The target is a type II toxin-antitoxin system RelE/ParE family toxin from Actinomycetota.

Target sequence: MTTWSAEFYEDSNGKRPVEAWMQRLGSVEFEAMATAIEEVLQRQGLELAGTAWMKALGEGLFEFRVRHDASTIRALYSDSGASAPTIPAKILLRLFVHFHGQKVILLLHGYDKGRDDSARRQNKEIQEAHKRLRAWRIAKARAAKRKR

Starting nanobody, numbered sequentially along the chain: EVQLVESGGGLVQPGGSLRLSCAASGFTPNFSNVAWFRQAPGKEREGVSGIYIKTERPYYADSVKGRFTISSDNAKNTVYLQMNSLRPEDTAVYYCARIERINFNGFYPDKYDYWGKGTLVTVSS

Folding the sequences together gives this model.
């Protein structure tokens, strides 16, 4: 079985915003996001579009929606047959991604909707993800021209 | 400087058990993934098991699921690999590796910054 690989978007200063964001998450949220990426996103990729896990936002941007804690995800999607969780945690995480290359998932922007679920906040985070995708495309095009 | 030292390898009969240790020194307080890799003679290095130090979340290669258990003792800066129900095909040099950042592609050796020298595990009847 061929899985998708995950790649952190890296800005012009060498910073990786999604990595930094995940480092700031609490352990429950970190484990939920990491498990969702490994057991769902990397295994299914673009096939998630149109499911509860993923919404297309246009221009090649997708919103990956994590609504389950890690133990629930393992019970439903892992081969291990993990036990049901004892106390499920409320998880409302969003990760904005772009699919490119040979099964590569570019991780652009993440936010915790559980702390502020207003439409204004959600639109701001979507705009940031689009901005990063445009920056990434410009940098990729410049790198391709320098190789000629 | 970060150093990784594996221990616990040896000779064991099929069905037996071994516990490997990976002791780290000079580590930074950043995020770390620690993984065990193994390499049998004439074969490519392959991933065995890994752990996210922050959450102690383990992950396993399919070939070892249910038989191997990875754990950490963060106070001692040590990661353990409990290997049960050992088979002859588990014979290899086992390496501990560490990366100081988040890594979802857990078993790509080129991503790991630090490596131990390895410990030999021989499973033979």
């Amino acid at each position: 079985m061929t899985t998708w690989s995950a790649e952190f978007y890296e800005d012009s200063n060498g910073k990786r915003p999604v990595e930094a964001w995940m480092q700031r998450l609490g352990s429950v949220e970190f484990e939920a996001m990491a498990t969702a990426i490994e057991e769902v996103l990397q295994r299914q990729g673009l096939e998630l579009a149109g499911t509860a896990w993923m919404k297309a936002l246009g221009e090649g941007l997708f919103e990956f929606r994590v609504r389950h804690d890690a133990s629930t995800i393992r019970a439903l999607y892992s081969d291990s047959g993990a036990s049901a969780p004892t106390i499920p945690a409320k998880i409302l995480l969003r990760l904005f991604v772009h699919f490119h290359g040979q099964k590569v998932i570019l991780l652009l922007h993440g936010y915790d909707k559980g702390r502020d679920d207003s439409a204004r906040r959600q639109n701001k985070e979507i705009q940031e993800a689009h901005k990063r995708l445009r920056a990434w495309r410009i940098a990729k095009a410049r790198a391709a021209k320098r190789k000629r | 400087e970060v150093q990784l030292v594996e221990s616990g390898g040896g000779l064991v009969q099929p069905g037996g058990s071994l516990r490997l240790s990976c002791a780290a020194s000079g580590f930074t307080p950043n995020f770390s993934n620690v993984a065990w890799f193994r390499q049998a003679p004439g074969k490519e290095r392959e991933g065995v098991s890994g752990i996210y130090i922050k959450t102690e979340r383990p992950y396993y290669a399919d070939s070892v699921k249910g038989r191997f258990t990875i754990s950490s003792d963060n106070a001692k800066n040590t990661v353990y690999l409990q290997m049960n129900s050992l088979r002859p095909e588990d014979t290899a040099v086992y390496y501990c590796a560490r990366i100081e950042r988040i890594n979802f592609n857990g078993f790509y050796p080129d991503k790991y910054d630090y490596w131990g020298k390895g410990t030999l595990v021989t499973v033979s009847s």

Every structure and outcome here is a computed prediction, and no binding has been measured.

## Design 1: positions 52 and 104

We begin with Tyr52→Phe in CDR2 and Phe104→Trp in CDR3, and the modelled interface deteriorates. At the start, Tyr52 hydrogen-bonds to target Glu38, while Phe104 sits in a hydrophobic patch that includes target Phe8, Met22, Ile37 and Leu107. The variant cannot be placed reliably, so the missing hydroxyl, the larger ring or both could be responsible. The starting nanobody remains the current lead.

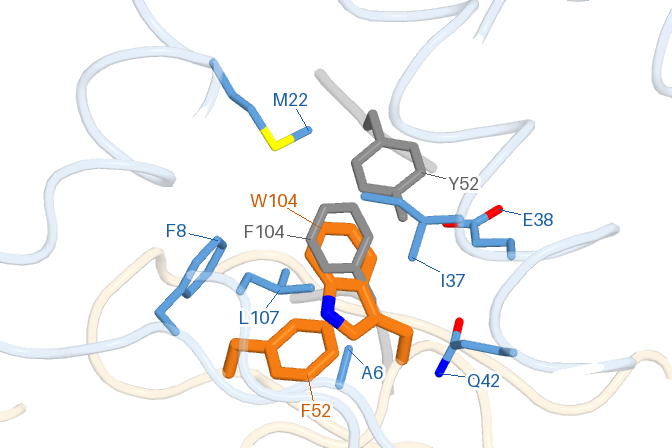
Tyr52→Phe and Phe104→Trp, with old side chains gray, new ones orange, and target residues such as Phe8, Met22 and Glu38 blue. Throughout, dashed lines are the polar contacts of just the one model drawn; the text follows the consensus of the predictions, so the two can differ.

## Design 2: positions 56 and 59

Next come Glu56→Gly and Tyr59→Asn in CDR2, and predicted affinity rises. Neither original residue has a steady partner, and Asn59 only grazes target Glu38. Elsewhere, the binder's Phe104 gains a backbone hydrogen bond to target Gln42 and its Asn105 settles against target Ala6, although its Tyr52 loses the bond to Glu38. The benefit may therefore be indirect. We carry both changes forward.

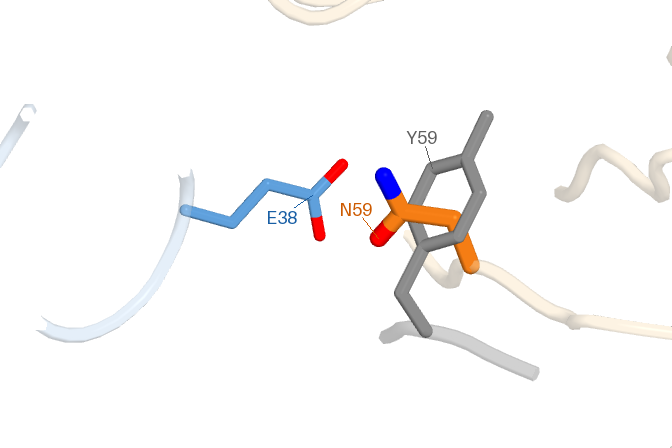
Tyr59→Asn beside target Glu38.

## Design 3: positions 31 and 102

With Phe31→Asn in CDR1 and Ile102→Leu in CDR3, the design scores above the current lead. Leucine keeps isoleucine's contacts with target Phe8, Glu19, Met22 and Phe30, including a backbone hydrogen bond to Glu19. Asn31 gives up the old ring's packing against target Gln23 and Phe30, merely brushing Gln23. These contacts do not explain the gain, but both changes stay.

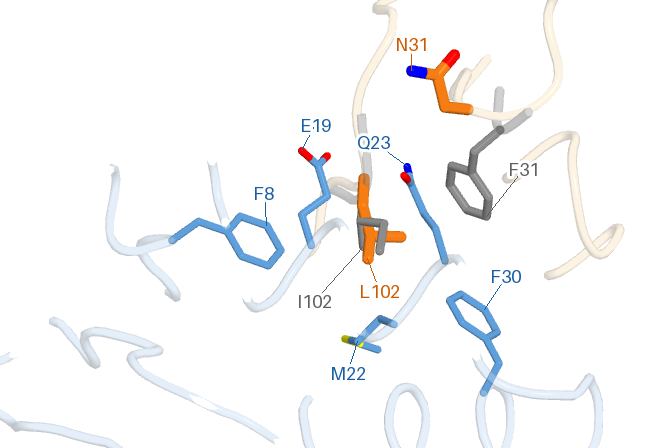
Phe31→Asn and Ile102→Leu with target Phe8, Glu19, Met22, Gln23 and Phe30.

## Design 4: position 57

Arg57→Ile, in CDR2, is predicted to be deleterious. The arginine lies along a target helix, forming salt bridges with Glu31 and Glu38 and a hydrogen bond to Thr35. Isoleucine rests against target Phe30 and Glu31 but offers the glutamates no polar partner, which probably accounts for the loss. We keep arginine.

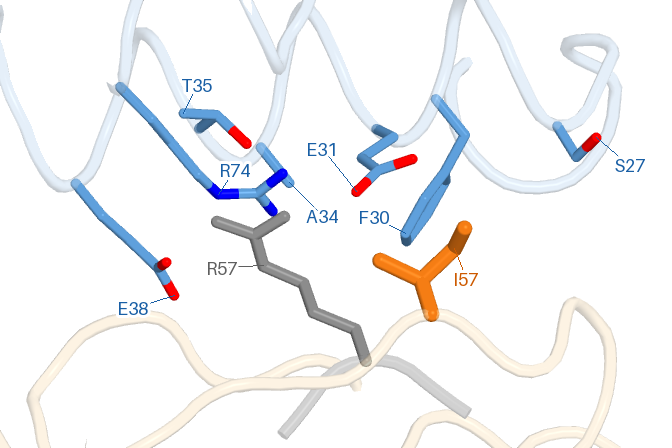
Arg57→Ile with target Phe30, Glu31, Thr35 and Glu38.

## Design 5: positions 31 and 105

Pair Asn31→Asp in CDR1 with Asn105→Thr in CDR3, and predicted affinity falls. Binder position 31 only skims target Gln23 either way. Asn105, however, lies against the target strand at Ser5 and Ala6, hydrogen-bonding to the Ala6 backbone and to target Gln42. The shorter, branched threonine loses both bonds, a plausible cost, though the aspartate may contribute too. Neither change is kept.

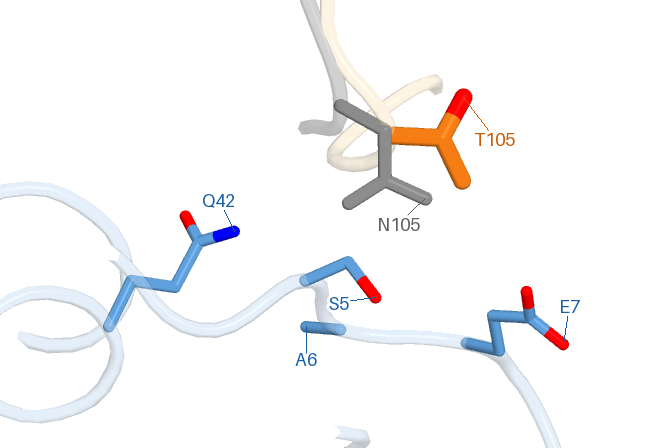
Asn105→Thr with target Ser5, Ala6, Glu7 and Gln42.

## Design 6: position 33

Now take Asn33→Thr in CDR1: the modelled interface improves. Neither side chain holds a steady contact with the target. The binder's Arg57 picks up packing against target Phe30, while its Lys54 loses a hydrogen bond to the backbone of target Gln23. The loops may be settling differently, but the cause is unclear. Thr33 joins the current lead.

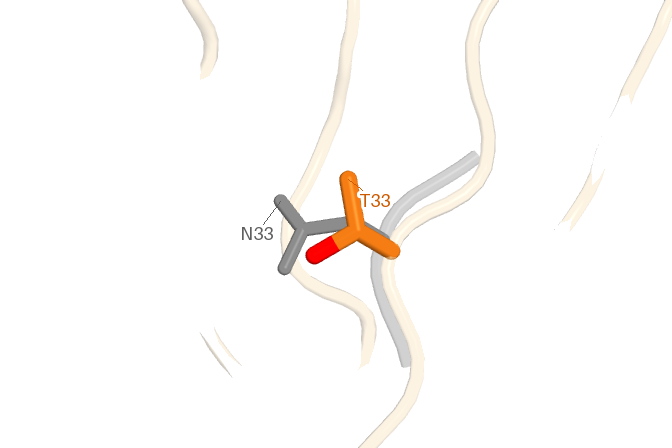
Asn33→Thr, with no target residue near enough to draw.

## Design 7: positions 52 and 54

The design carrying Tyr52→His and Lys54→Asn in CDR2 is expected to be a much weaker binder. In the current lead, Tyr52 leans on target Phe30 and Lys54 on target Gln23. Both replacements are smaller and might lose that packing, but the variant has no dependable pose to check this against. We discard the pair.

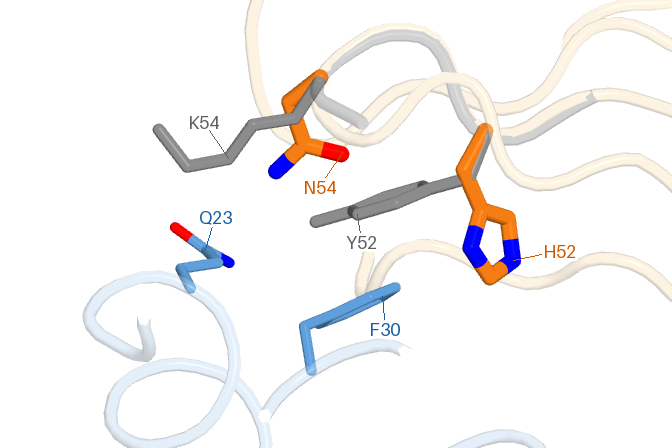
Tyr52→His and Lys54→Asn laid onto the earlier design's pose, beside target Gln23 and Phe30.

## Design 8: position 57

Back in CDR2, Arg57→His is predicted to be neutral. Histidine replaces the salt bridges to target Glu31 and Glu38 with hydrogen bonds to both. It loses the bond to target Thr35, but also avoids arginine's like-charge approach to target Arg74. Set beside isoleucine, this suggests that bonding to the glutamates matters more than a full positive charge. The current lead keeps Arg57.

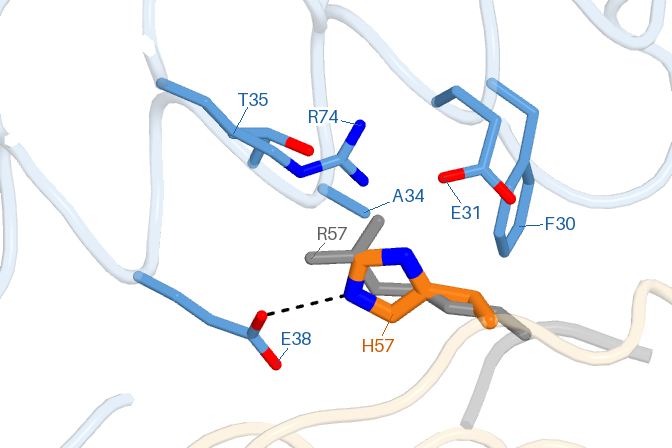
Arg57→His with target Glu31, Thr35, Glu38 and Arg74.

## Design 9: positions 31 and 100

With Asn31→Arg in CDR1 and Glu100→Leu in CDR3, the modelled interface deteriorates sharply. In the current lead, Asn31 now hydrogen-bonds to target Glu19 and Gln23, whereas Glu100 hardly reaches target Arg16. A long arginine may not fit where asparagine does, but no convincing complex emerges and we cannot separate the two changes. Both are dropped.

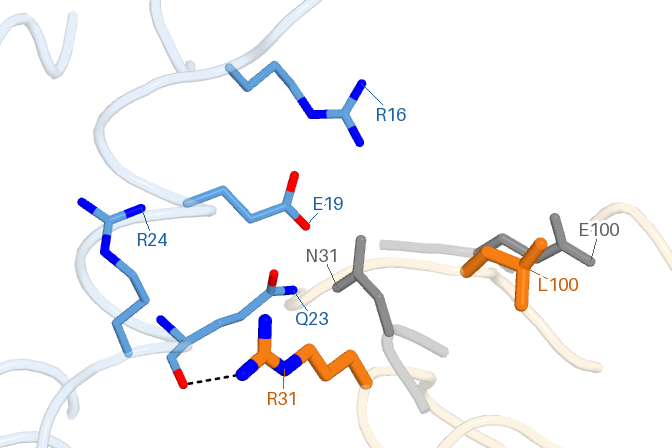
Asn31→Arg and Glu100→Leu with target Arg16, Glu19, Gln23 and Arg24.

## Design 10: position 31

What about Asn31→Asp alone? It scores far below the current lead. This CDR1 residue loses its hydrogen bonds to target Glu19 and Gln23, retaining only a glancing contact with Gln23. Aspartate has nearly the same shape as asparagine, so chemistry is the likely cause: its carboxylate cannot donate a hydrogen bond and would repel Glu19. Asn31 stays.

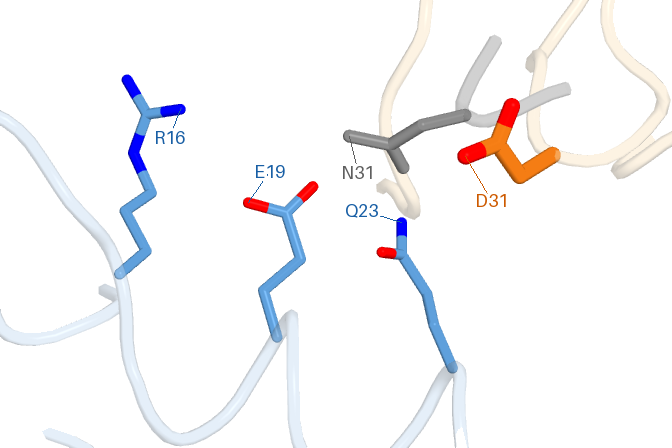
Asn31→Asp with target Arg16, Glu19 and Gln23.

## Design 11: positions 31 and 102

When Asn31→Asp is joined by Leu102→Asn in CDR3, predicted affinity falls steeply. The variant has no trustworthy placement. Leu102 normally nestles among target Phe8, Met22 and Phe30, where a polar amide should be poorly suited. Yet the aspartate is already costly alone, so we cannot tell what the second change adds. We keep neither.

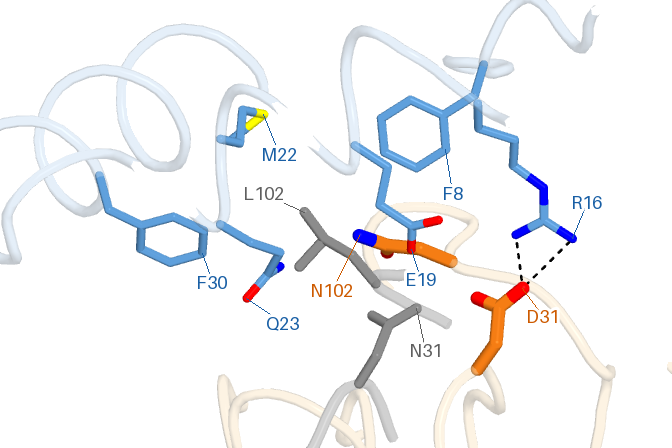
Asn31→Asp and Leu102→Asn with target Phe8, Glu19, Met22, Gln23 and Phe30.

## Design 12: position 57

Arg57→Phe in CDR2 is expected to give a weaker binder. Phenylalanine covers target Phe30, Glu31, Ala34 and Glu38, just as histidine does, but makes neither histidine's hydrogen bonds nor arginine's salt bridges. Covering this acidic stretch of helix is apparently not enough. The current lead stands.

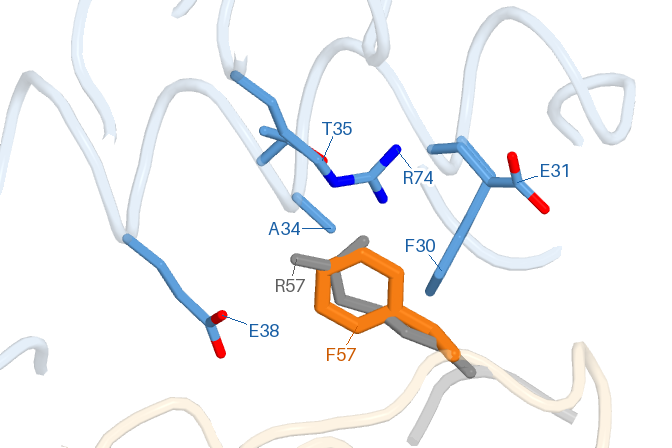
Arg57→Phe with target Phe30, Glu31, Ala34 and Glu38.

## Design 13: position 104

In CDR3, Phe104→Leu is predicted to be deleterious. Leucine retains contact with target Phe8 and Ile37 and the backbone hydrogen bond to Gln42, but no longer reaches target Ala6, Met22, Ala34 or Glu38. The binder's Asn31 also loses its bond to target Glu19. The smaller side chain seems to underfill the hydrophobic patch, and we stay with phenylalanine.

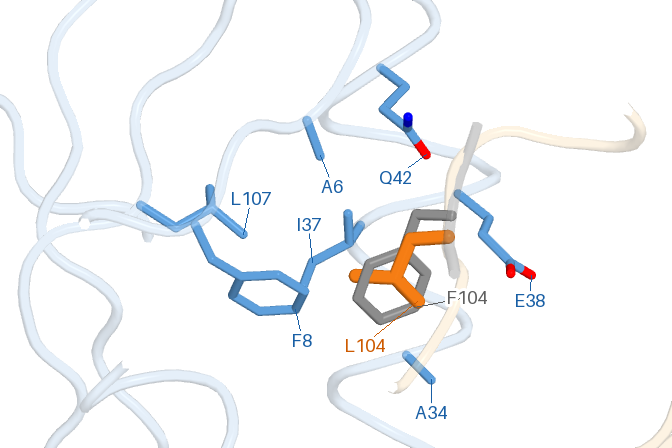
Phe104→Leu with target Ala6, Phe8, Ala34, Ile37 and Gln42.

## Design 14: position 106

With Gly106→Val in CDR3, predicted affinity rises. Glycine has no steady partner, and valine only brushes target Glu38. Elsewhere, the binder gains hydrogen bonds from Tyr52 to target Gln23 and from Asn59 to Glu38, and its Phe104 reaches target Leu107, while its Asn31 and Arg57 shed some packing. Valine restricts the backbone more than glycine and may steady the loop. This becomes the current lead.

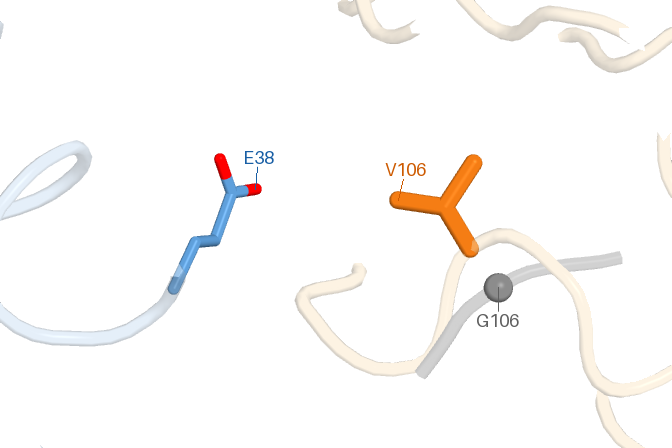
Gly106→Val beside target Glu38.

## Design 15: positions 52 and 105

Combining Tyr52→Phe in CDR2 with Asn105→Trp in CDR3 gives a design that scores far below the current lead. Phenylalanine lacks the hydroxyl for bonding to target Gln23, and bulky tryptophan is unlikely to reproduce asparagine's bonds to target Ala6 and Gln42. With the variant's pose uncertain, either explanation remains a guess. Neither change is adopted.

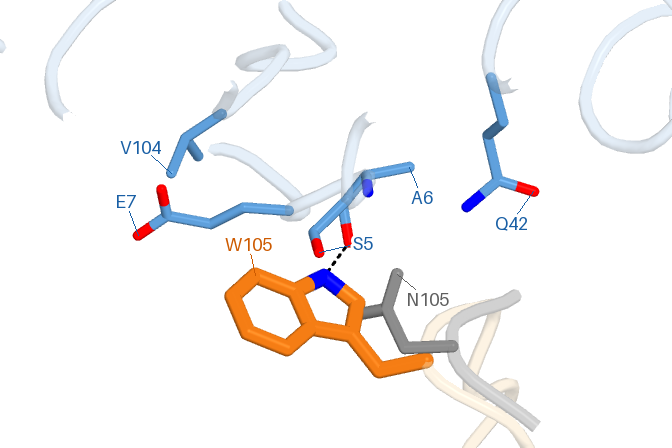
Asn105→Trp with target Ser5, Ala6, Glu7 and Gln42.

## What this target wants

The best overall is design 14, which scores far above the start and has a confidently predicted interface. It carries Phe31→Asn, Asn33→Thr, Glu56→Gly, Tyr59→Asn, Ile102→Leu and Gly106→Val.

Final sequence: EVQLVESGGGLVQPGGSLRLSCAASGFTPNNSTVAWFRQAPGKEREGVSGIYIKTGRPNYADSVKGRFTISSDNAKNTVYLQMNSLRPEDTAVYYCARIERLNFNVFYPDKYDYWGKGTLVTVSS

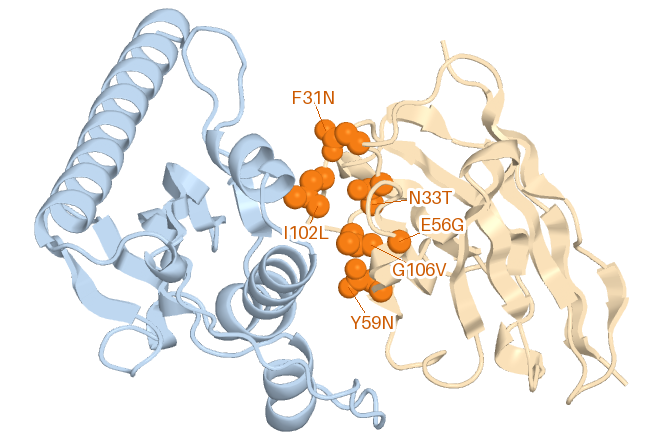
The whole final complex, with the target pale blue, the binder pale orange, and side chains that differ from the start as orange spheres.

The predictions favor a hydrophobic center, with the binder's Leu102 and Phe104 covering the patch around target Phe8, Met22, Phe30 and Ile37. Around it, they favor hydrogen-bond donors on the binder: Asn31 for target Glu19 and Gln23, and arginine or histidine at 57 for target Glu31 and Glu38. The binder's Tyr52 and Asn105 also look worth keeping, though both are changed only in pairs. Its Thr33 and Val106 help with little or no direct contact.

What the predictions argue against is aspartate at binder position 31, a purely nonpolar side chain at 57, and shrinking the ring at 104 to leucine.